Client: What is the target, and where does the binder sit on it?

Consultant: The target is a heme-binding protein from Gammaproteobacteria. The site spans several helical stretches and neighboring loops, with a patch of leucines among polar side chains.

Client: Here is the target sequence: MARSLMENTMKYPLSLLFLCLLPGIATAVTPSTTHDMNIELATSLAKETLEQCRKLGKNGVVAVVDRGGNPVVILRGDNVGPHNTQAAQRKAYTALSTKTATLQLAKNARATPDTTNLNTVGDLLLLGGGVPVSYQQQVIGALGVAGMGGPEFDEKCALQAIATVLPAR

And here is the starting minibinder, 65 residues long: GSKYKFEDDYDALEFLFDVLDGEYPADDPEVKKAVKDALAKMPEPQRKQMIEFMKKYAKFRKILQ

How do they meet?

Consultant: On the binder's first helix, Tyr10 lies against target Ala106, Ala109 and Leu126, Phe17 against target Ala87, Leu125 and Leu127, and Leu20 against target His83. Acidic binder residues pair with target Arg110, while the binder's third helix reaches target Gln86, Asn119 and Thr120. All structures and binding effects here are computed, and none has been tested experimentally.

Client: Is Gln49Asn predicted to sacrifice binding strength?

Consultant: No, predicted strength improves, and this design becomes the parent, the one that further swaps build on. In the binder's third helix, Gln49 grazes target Asn119, Thr120 and Gly122. Asparagine keeps the amide on a shorter chain and brushes only the latter two. It may fit more easily, but these light contacts do not explain the gain.

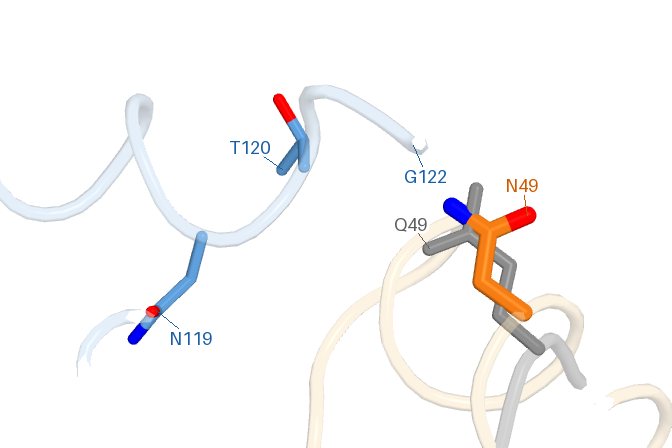
Gln49Asn near target Asn119, Thr120 and Gly122, with the old side chain gray, the new one orange and target residues blue. Here and below, any dashes link polar atoms that lie close in one sampled model; the discussion ignores those that don't recur across predictions.

Client: Does Lys59Glu impair binding to the target?

Consultant: No, predicted binding is about the same, and the parent stays. Position 59, in the binder's fourth helix, makes no lasting target contact with either charge. Hydrogen bonds appear from binder Tyr10 to target Asn119 and from binder Asn49 to the backbone of target Thr120, without a clear benefit.

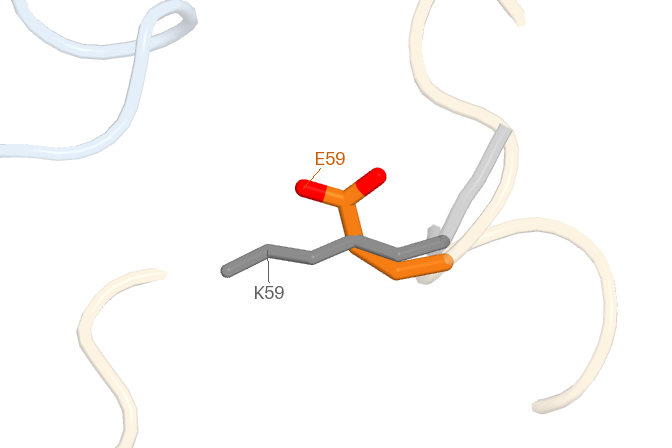
Lys59Glu, with no target residue near enough to show.

Client: Does Phe17Tyr/Pro43Asn/Lys59Glu disrupt the binder's association with the target?

Consultant: Yes, modeled association weakens, so the parent is kept. Binder Tyr17 still rests on target Leu125 and Leu127, but trades contact with Ala87 for a hydrogen bond to target Arg90. Binder Asn43 skims target Thr120, and Glu59 stays out of contact. A hydroxyl may suit the nonpolar patch poorly, though this design alone cannot assign blame.

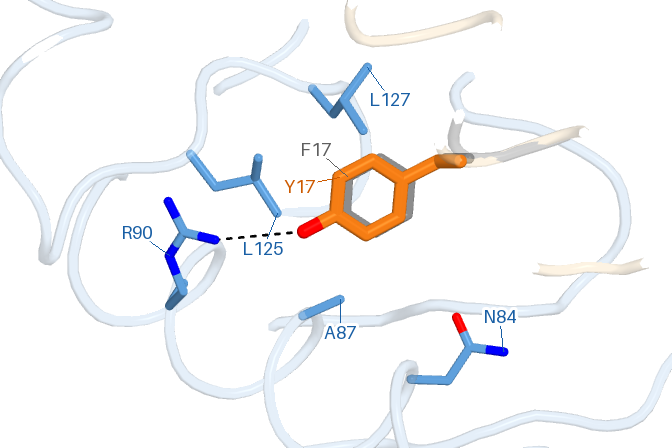
Phe17Tyr among target Asn84, Ala87, Arg90, Leu125 and Leu127.

Client: Does Pro43Asn alone sacrifice predicted strength?

Consultant: No, computed strength improves, making this the parent. Proline in this binder loop has no stable target contact, whereas asparagine lightly meets target Asn117 and Thr120. Binder Asn49 also gains a hydrogen bond to the Thr120 backbone, so a more flexible, polar loop may settle better here. With this swap helpful and Lys59Glu neutral, Phe17Tyr is the likely cause of the previous loss.

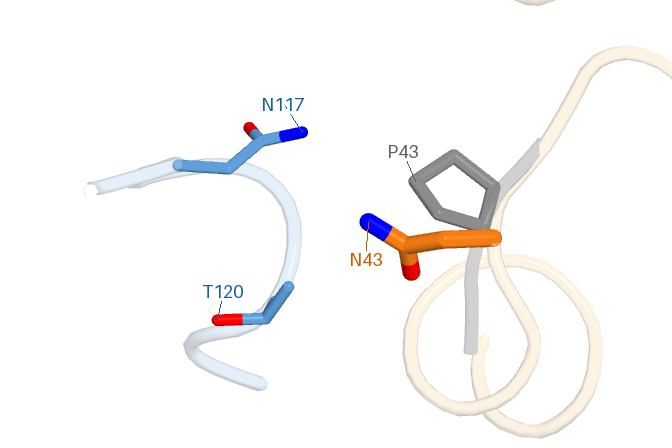
Pro43Asn beside target Asn117 and Thr120.

Client: Does Phe53His impair binding?

Consultant: Yes, predicted binding is severely impaired, and the swap is dropped. Phe53, on the binder's third helix, lies against target His83, Gln86 and Arg90. With histidine, the binder cannot be placed reliably, so its contacts are unknown. The smaller, more polar ring may cover that surface poorly or give the binder's fold less support.

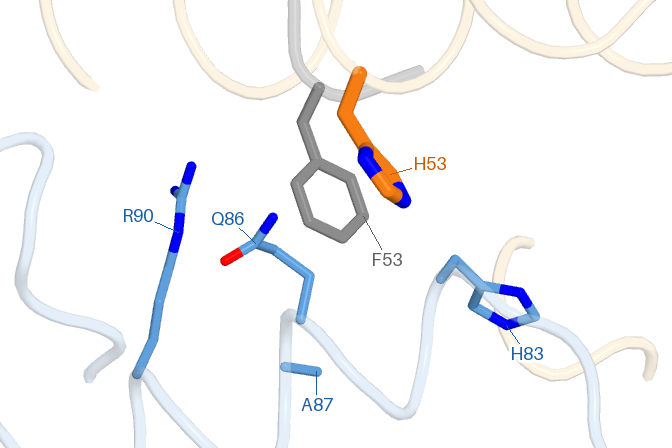
Phe53His overlaid on the parent's pose, near target His83, Gln86, Ala87 and Arg90.

Client: Does Asn43Met disrupt association?

Consultant: Yes, association is predicted to weaken, so Asn43 stays. Methionine gives up the binder loop's light contacts with target Asn117 and Thr120. Binder Asn49 also loses its bond to the Thr120 backbone, and binder Phe53 parts from target Arg90. This polar edge seems to suit a small amide better than a long nonpolar chain.

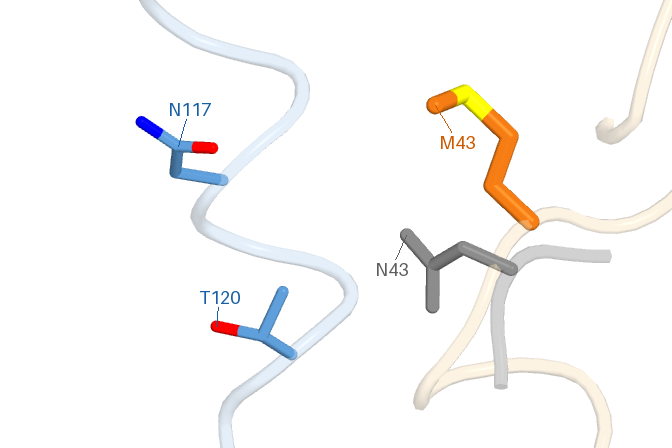
Asn43Met with target Asn117 and Thr120.

Client: Is Asp9His/Lys55Glu/Phe60Leu expected to sacrifice strength?

Consultant: Yes, predicted strength falls, and the parent stands. In the binder's first helix, Asp9 hydrogen-bonds to target Asn119, while histidine only grazes that residue and Thr116. In its fourth helix, leucine loses the contact Phe60 makes with target His83. Binder position 55 is off the interface either way. Either lost contact could matter, and a new bond from binder Gln46 to the backbone of target Thr116 does not appear to compensate.

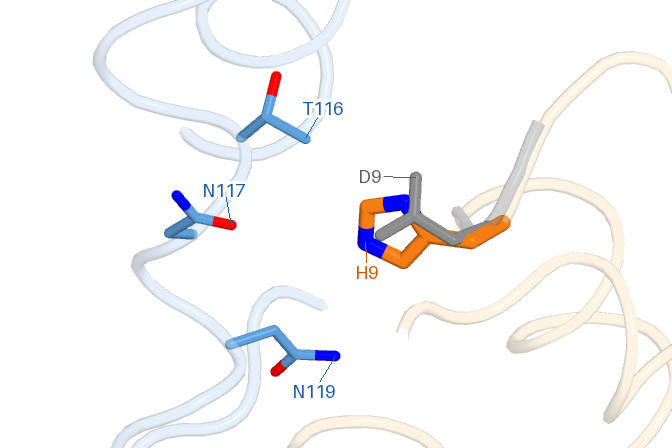
Asp9His near target Thr116, Asn117 and Asn119.

Client: Does Leu20Gln impair binding?

Consultant: Yes, modeled binding suffers greatly, and leucine is retained. Binder Leu20 sits against target His83, and the glutamine design has no dependable bound arrangement. A histidine ring offers a flat face for nonpolar packing, which an amide that prefers water probably serves less well.

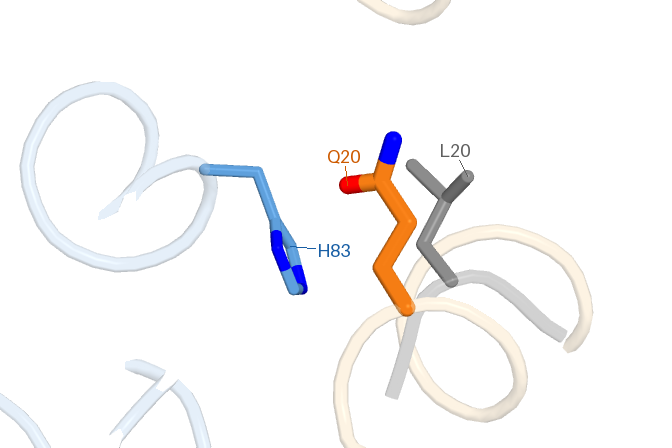
Leu20Gln beside target His83.

Client: Does Ala58Pro disrupt association?

Consultant: No, predicted association is promoted, and this becomes the parent. Neither residue at this position in the binder's fourth helix holds a target contact, so the interface does not explain the result. Proline restricts the backbone and might steady the turn after binder Tyr57, which touches target His83.

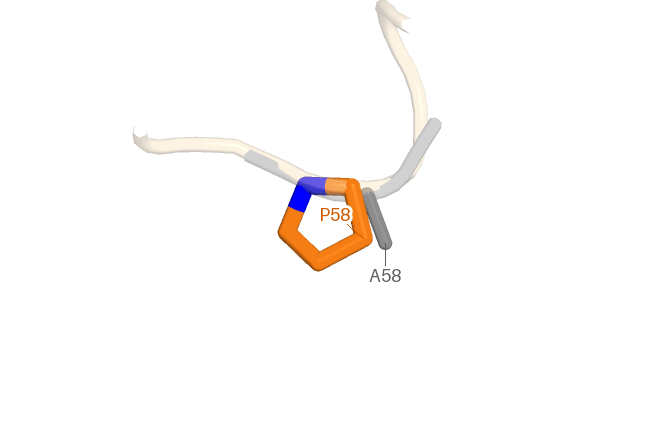
Ala58Pro, with no target residue close enough to draw.

Client: Does Ala12Leu/Met50Gln/Lys59Glu sacrifice modeled strength?

Consultant: No, modeled strength improves, and all three swaps enter the parent. They lie in the binder's first, third and fourth helices, without persistent target contact before or after. Elsewhere, binder Phe17 gains contact with target His83, and binder Asn49 with target Thr120. Binder Tyr10 loses its hydrogen bond to target Asn119, while binder Leu13 and Pro45 ease away from target Leu125 and Thr120, respectively. The binder may be seated differently, but no single swap can take the credit.

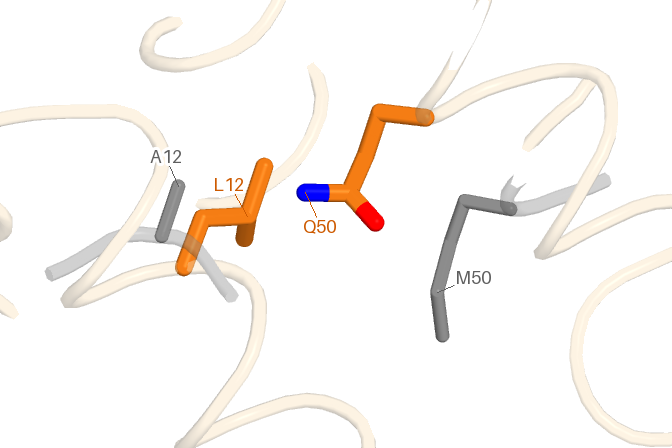
Met50Gln and Ala12Leu, with no target residue within drawing range.

Client: Does Asp9Phe/Leu20Glu/Gln46Met impair binding?

Consultant: Yes, predicted binding is heavily impaired, and the parent is unchanged. In the parent, binder Asp9 hydrogen-bonds to target Asn119, binder Gln46 to target Thr116 and Asn119, and binder Leu20 meets target His83. The new design has no trustworthy placement. It puts nonpolar groups where hydrogen bonds were and a charge where nonpolar packing was, any of which could hurt.

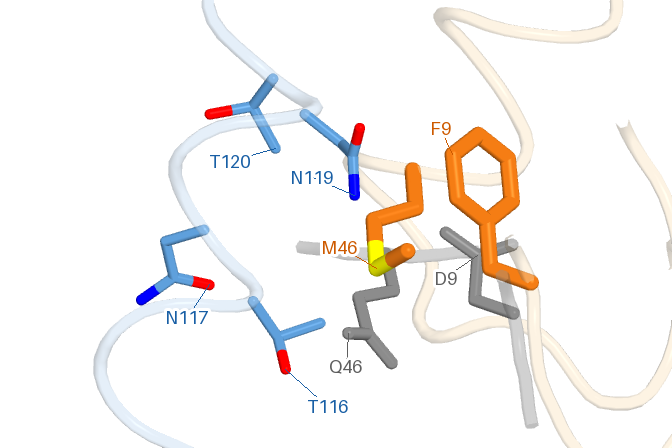
Gln46Met and Asp9Phe near target Thr116, Asn117, Asn119 and Thr120.

Client: Does Asp11Glu/Leu13Tyr/Phe17Glu disrupt association?

Consultant: Yes, computed association is badly disrupted, so these swaps are set aside. On the parent's first helix, Asp11 forms a salt bridge with target Arg110, Leu13 brushes target Leu125, and Phe17 covers target His83, Ala87, Leu125 and Leu127. The new contacts are too uncertain to read. A carboxylate facing the leucines is a plausible cause, though the other swaps may contribute.

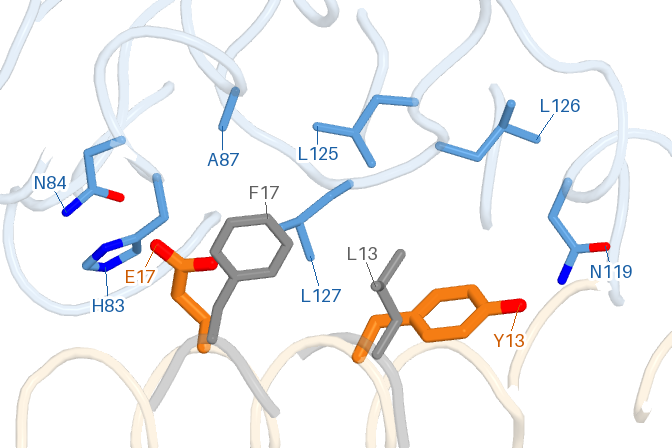
Phe17Glu and Leu13Tyr overlaid on the parent's pose, with target residues including His83, Ala87, Leu125 and Leu127.

Client: Is Leu20Ser predicted to sacrifice strength?

Consultant: Yes, much of the predicted strength is sacrificed, and Leu20 stays. Binder Ser20 still touches target His83. Elsewhere, binder Tyr10 loses target Ala106, while binder Leu13 and Tyr57 gain target Leu125 and Gln86, respectively. Together with the glutamine result, this suggests that touching His83 is not enough, and that the position needs nonpolar bulk.

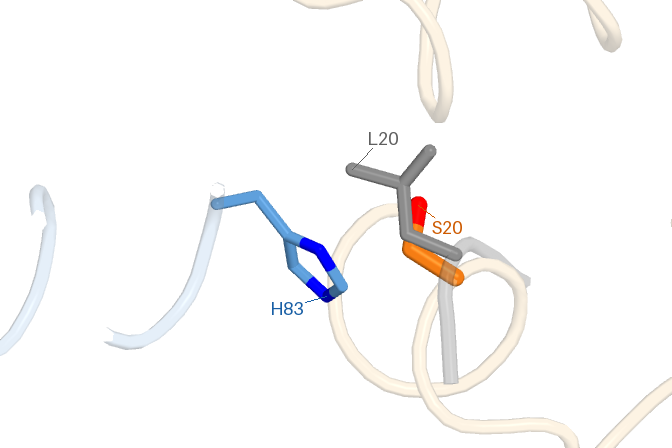
Leu20Ser next to target His83.

Client: Does Asp8Gln/Asp9His/Tyr57Thr impair binding?

Consultant: Yes, binding is expected to be far weaker, and the parent remains. Binder Asp8 pairs with target Arg110, binder Asp9 bonds to target Asn119, and binder Tyr57 leans on target His83. The swaps remove two negative charges and an aromatic ring, leaving no reliable model of the complex. Asp9His again appears in a losing design, but its own effect is not isolated.

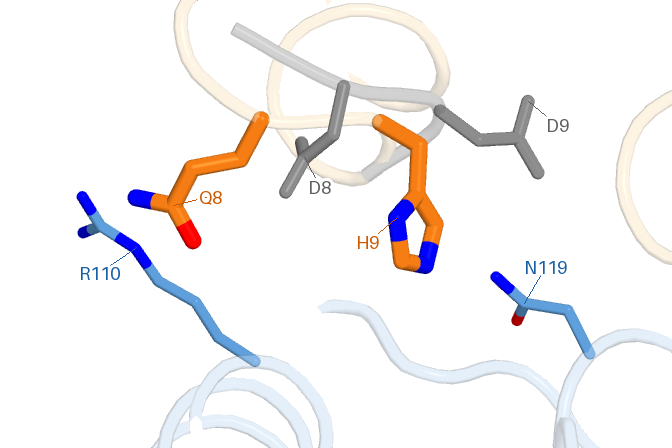
Asp8Gln and Asp9His near target Arg110 and Asn119.

Client: Does Glu7Asp/Glu14Lys/Leu20Asp disrupt association?

Consultant: Yes, predicted association drops sharply, and nothing carries forward. Binder Glu7 only skims target Arg110, binder Glu14 lies along target Leu127 and Pro151, and binder Leu20 meets target His83. Where the new side chains would sit is unresolved. A penalty for aspartate would fit the other polar replacements of Leu20, although the charge reversal at 14 could also matter.

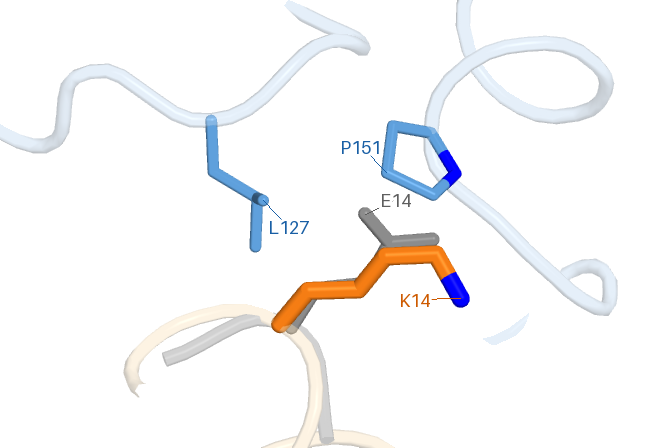
Glu14Lys beside target Leu127 and Pro151.

Client: Does Gln46Asn sacrifice computed strength?

Consultant: Yes, the computed loss is large, so glutamine is kept. From the binder's third helix, Gln46 hydrogen-bonds to target Asn119 and to both the side chain and backbone of target Thr116, while resting on Thr120. The asparagine design finds no convincing position. Being one carbon shorter, it probably cannot bring its amide to the same partners.

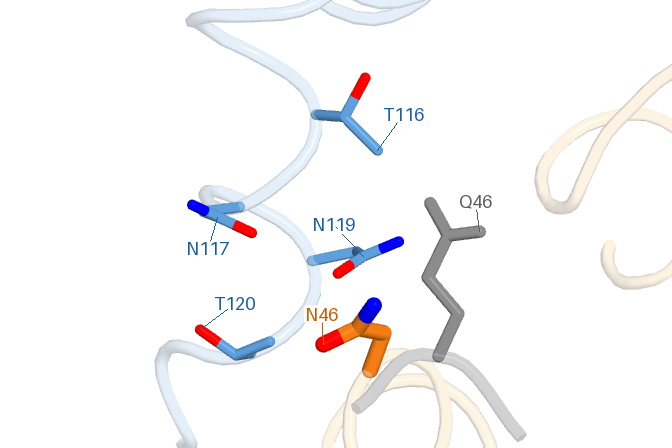
Gln46Asn among target Thr116, Asn117, Asn119 and Thr120.

Client: Does Asp8Tyr/Tyr10Phe/Gln46Ser impair binding?

Consultant: Yes, predicted binding is greatly impaired, and the parent holds. The swaps remove the charge that binder Asp8 offers target Arg110, the hydroxyl that presumably links binder Tyr10 to the backbone of target Thr116, and the long amide of binder Gln46. No secure arrangement emerges. Shortening position 46 may be enough, as with asparagine, so the cost of the other two is unknown.

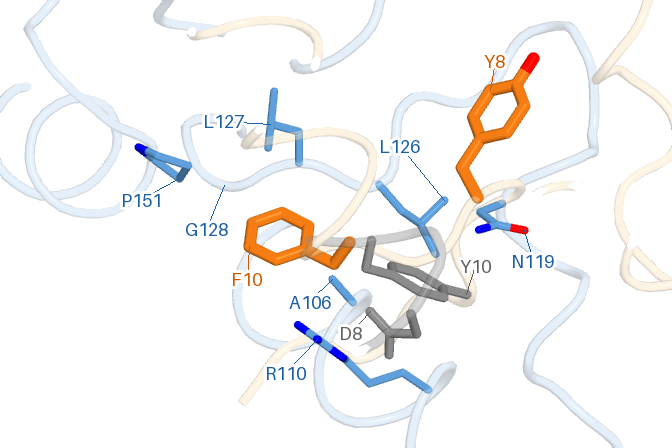
Tyr10Phe and Asp8Tyr overlaid on the parent's pose, with target residues including Ala106, Arg110, Asn119 and Leu126.

Client: Which design is best overall?

Consultant: The one carrying Ala12Leu/Pro43Asn/Gln49Asn/Met50Gln/Ala58Pro/Lys59Glu. It is predicted to bind far better than the start, with a confidently modeled interface.

Its sequence is: GSKYKFEDDYDLLEFLFDVLDGEYPADDPEVKKAVKDALAKMNEPQRKNQIEFMKKYPEFRKILQ

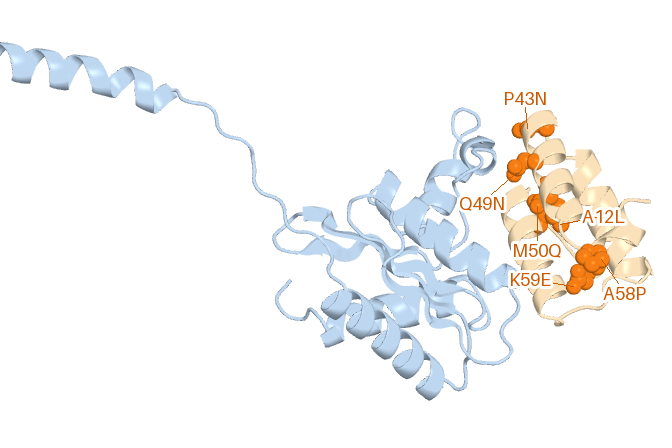
The whole final complex, with the target pale blue, the binder pale orange and side chains that differ from the start as orange spheres.

Client: What does this target want from a binder?

Consultant: The predictions favor aromatic and nonpolar side chains along the binder's first helix: Tyr10 against target Ala106, Ala109 and Leu126, Phe17 over target Leu125 and Leu127, and Leu20 on target His83, which binder Tyr57 also meets. Acidic binder residues flank them, with Asp8 and Asp11 pairing with target Arg110, Asp9 bonding to target Asn119, and Asp21 to target His83 and Asn84.

Facing the target's polar stretch from Thr116 to Thr120, they favor amides of particular lengths: glutamine at binder position 46 and asparagines at 43 and 49, which in the best design bond to target Asn117 and the Asn119 backbone, respectively. Changes away from the interface, such as proline at 58, can help too. The predictions argue against polar residues at binder position 20, a shorter chain at 46, methionine at 43 and probably a hydroxyl or charge at 17. They also disfavor histidine at 53, even though Phe53 is not among the best design's steady contacts.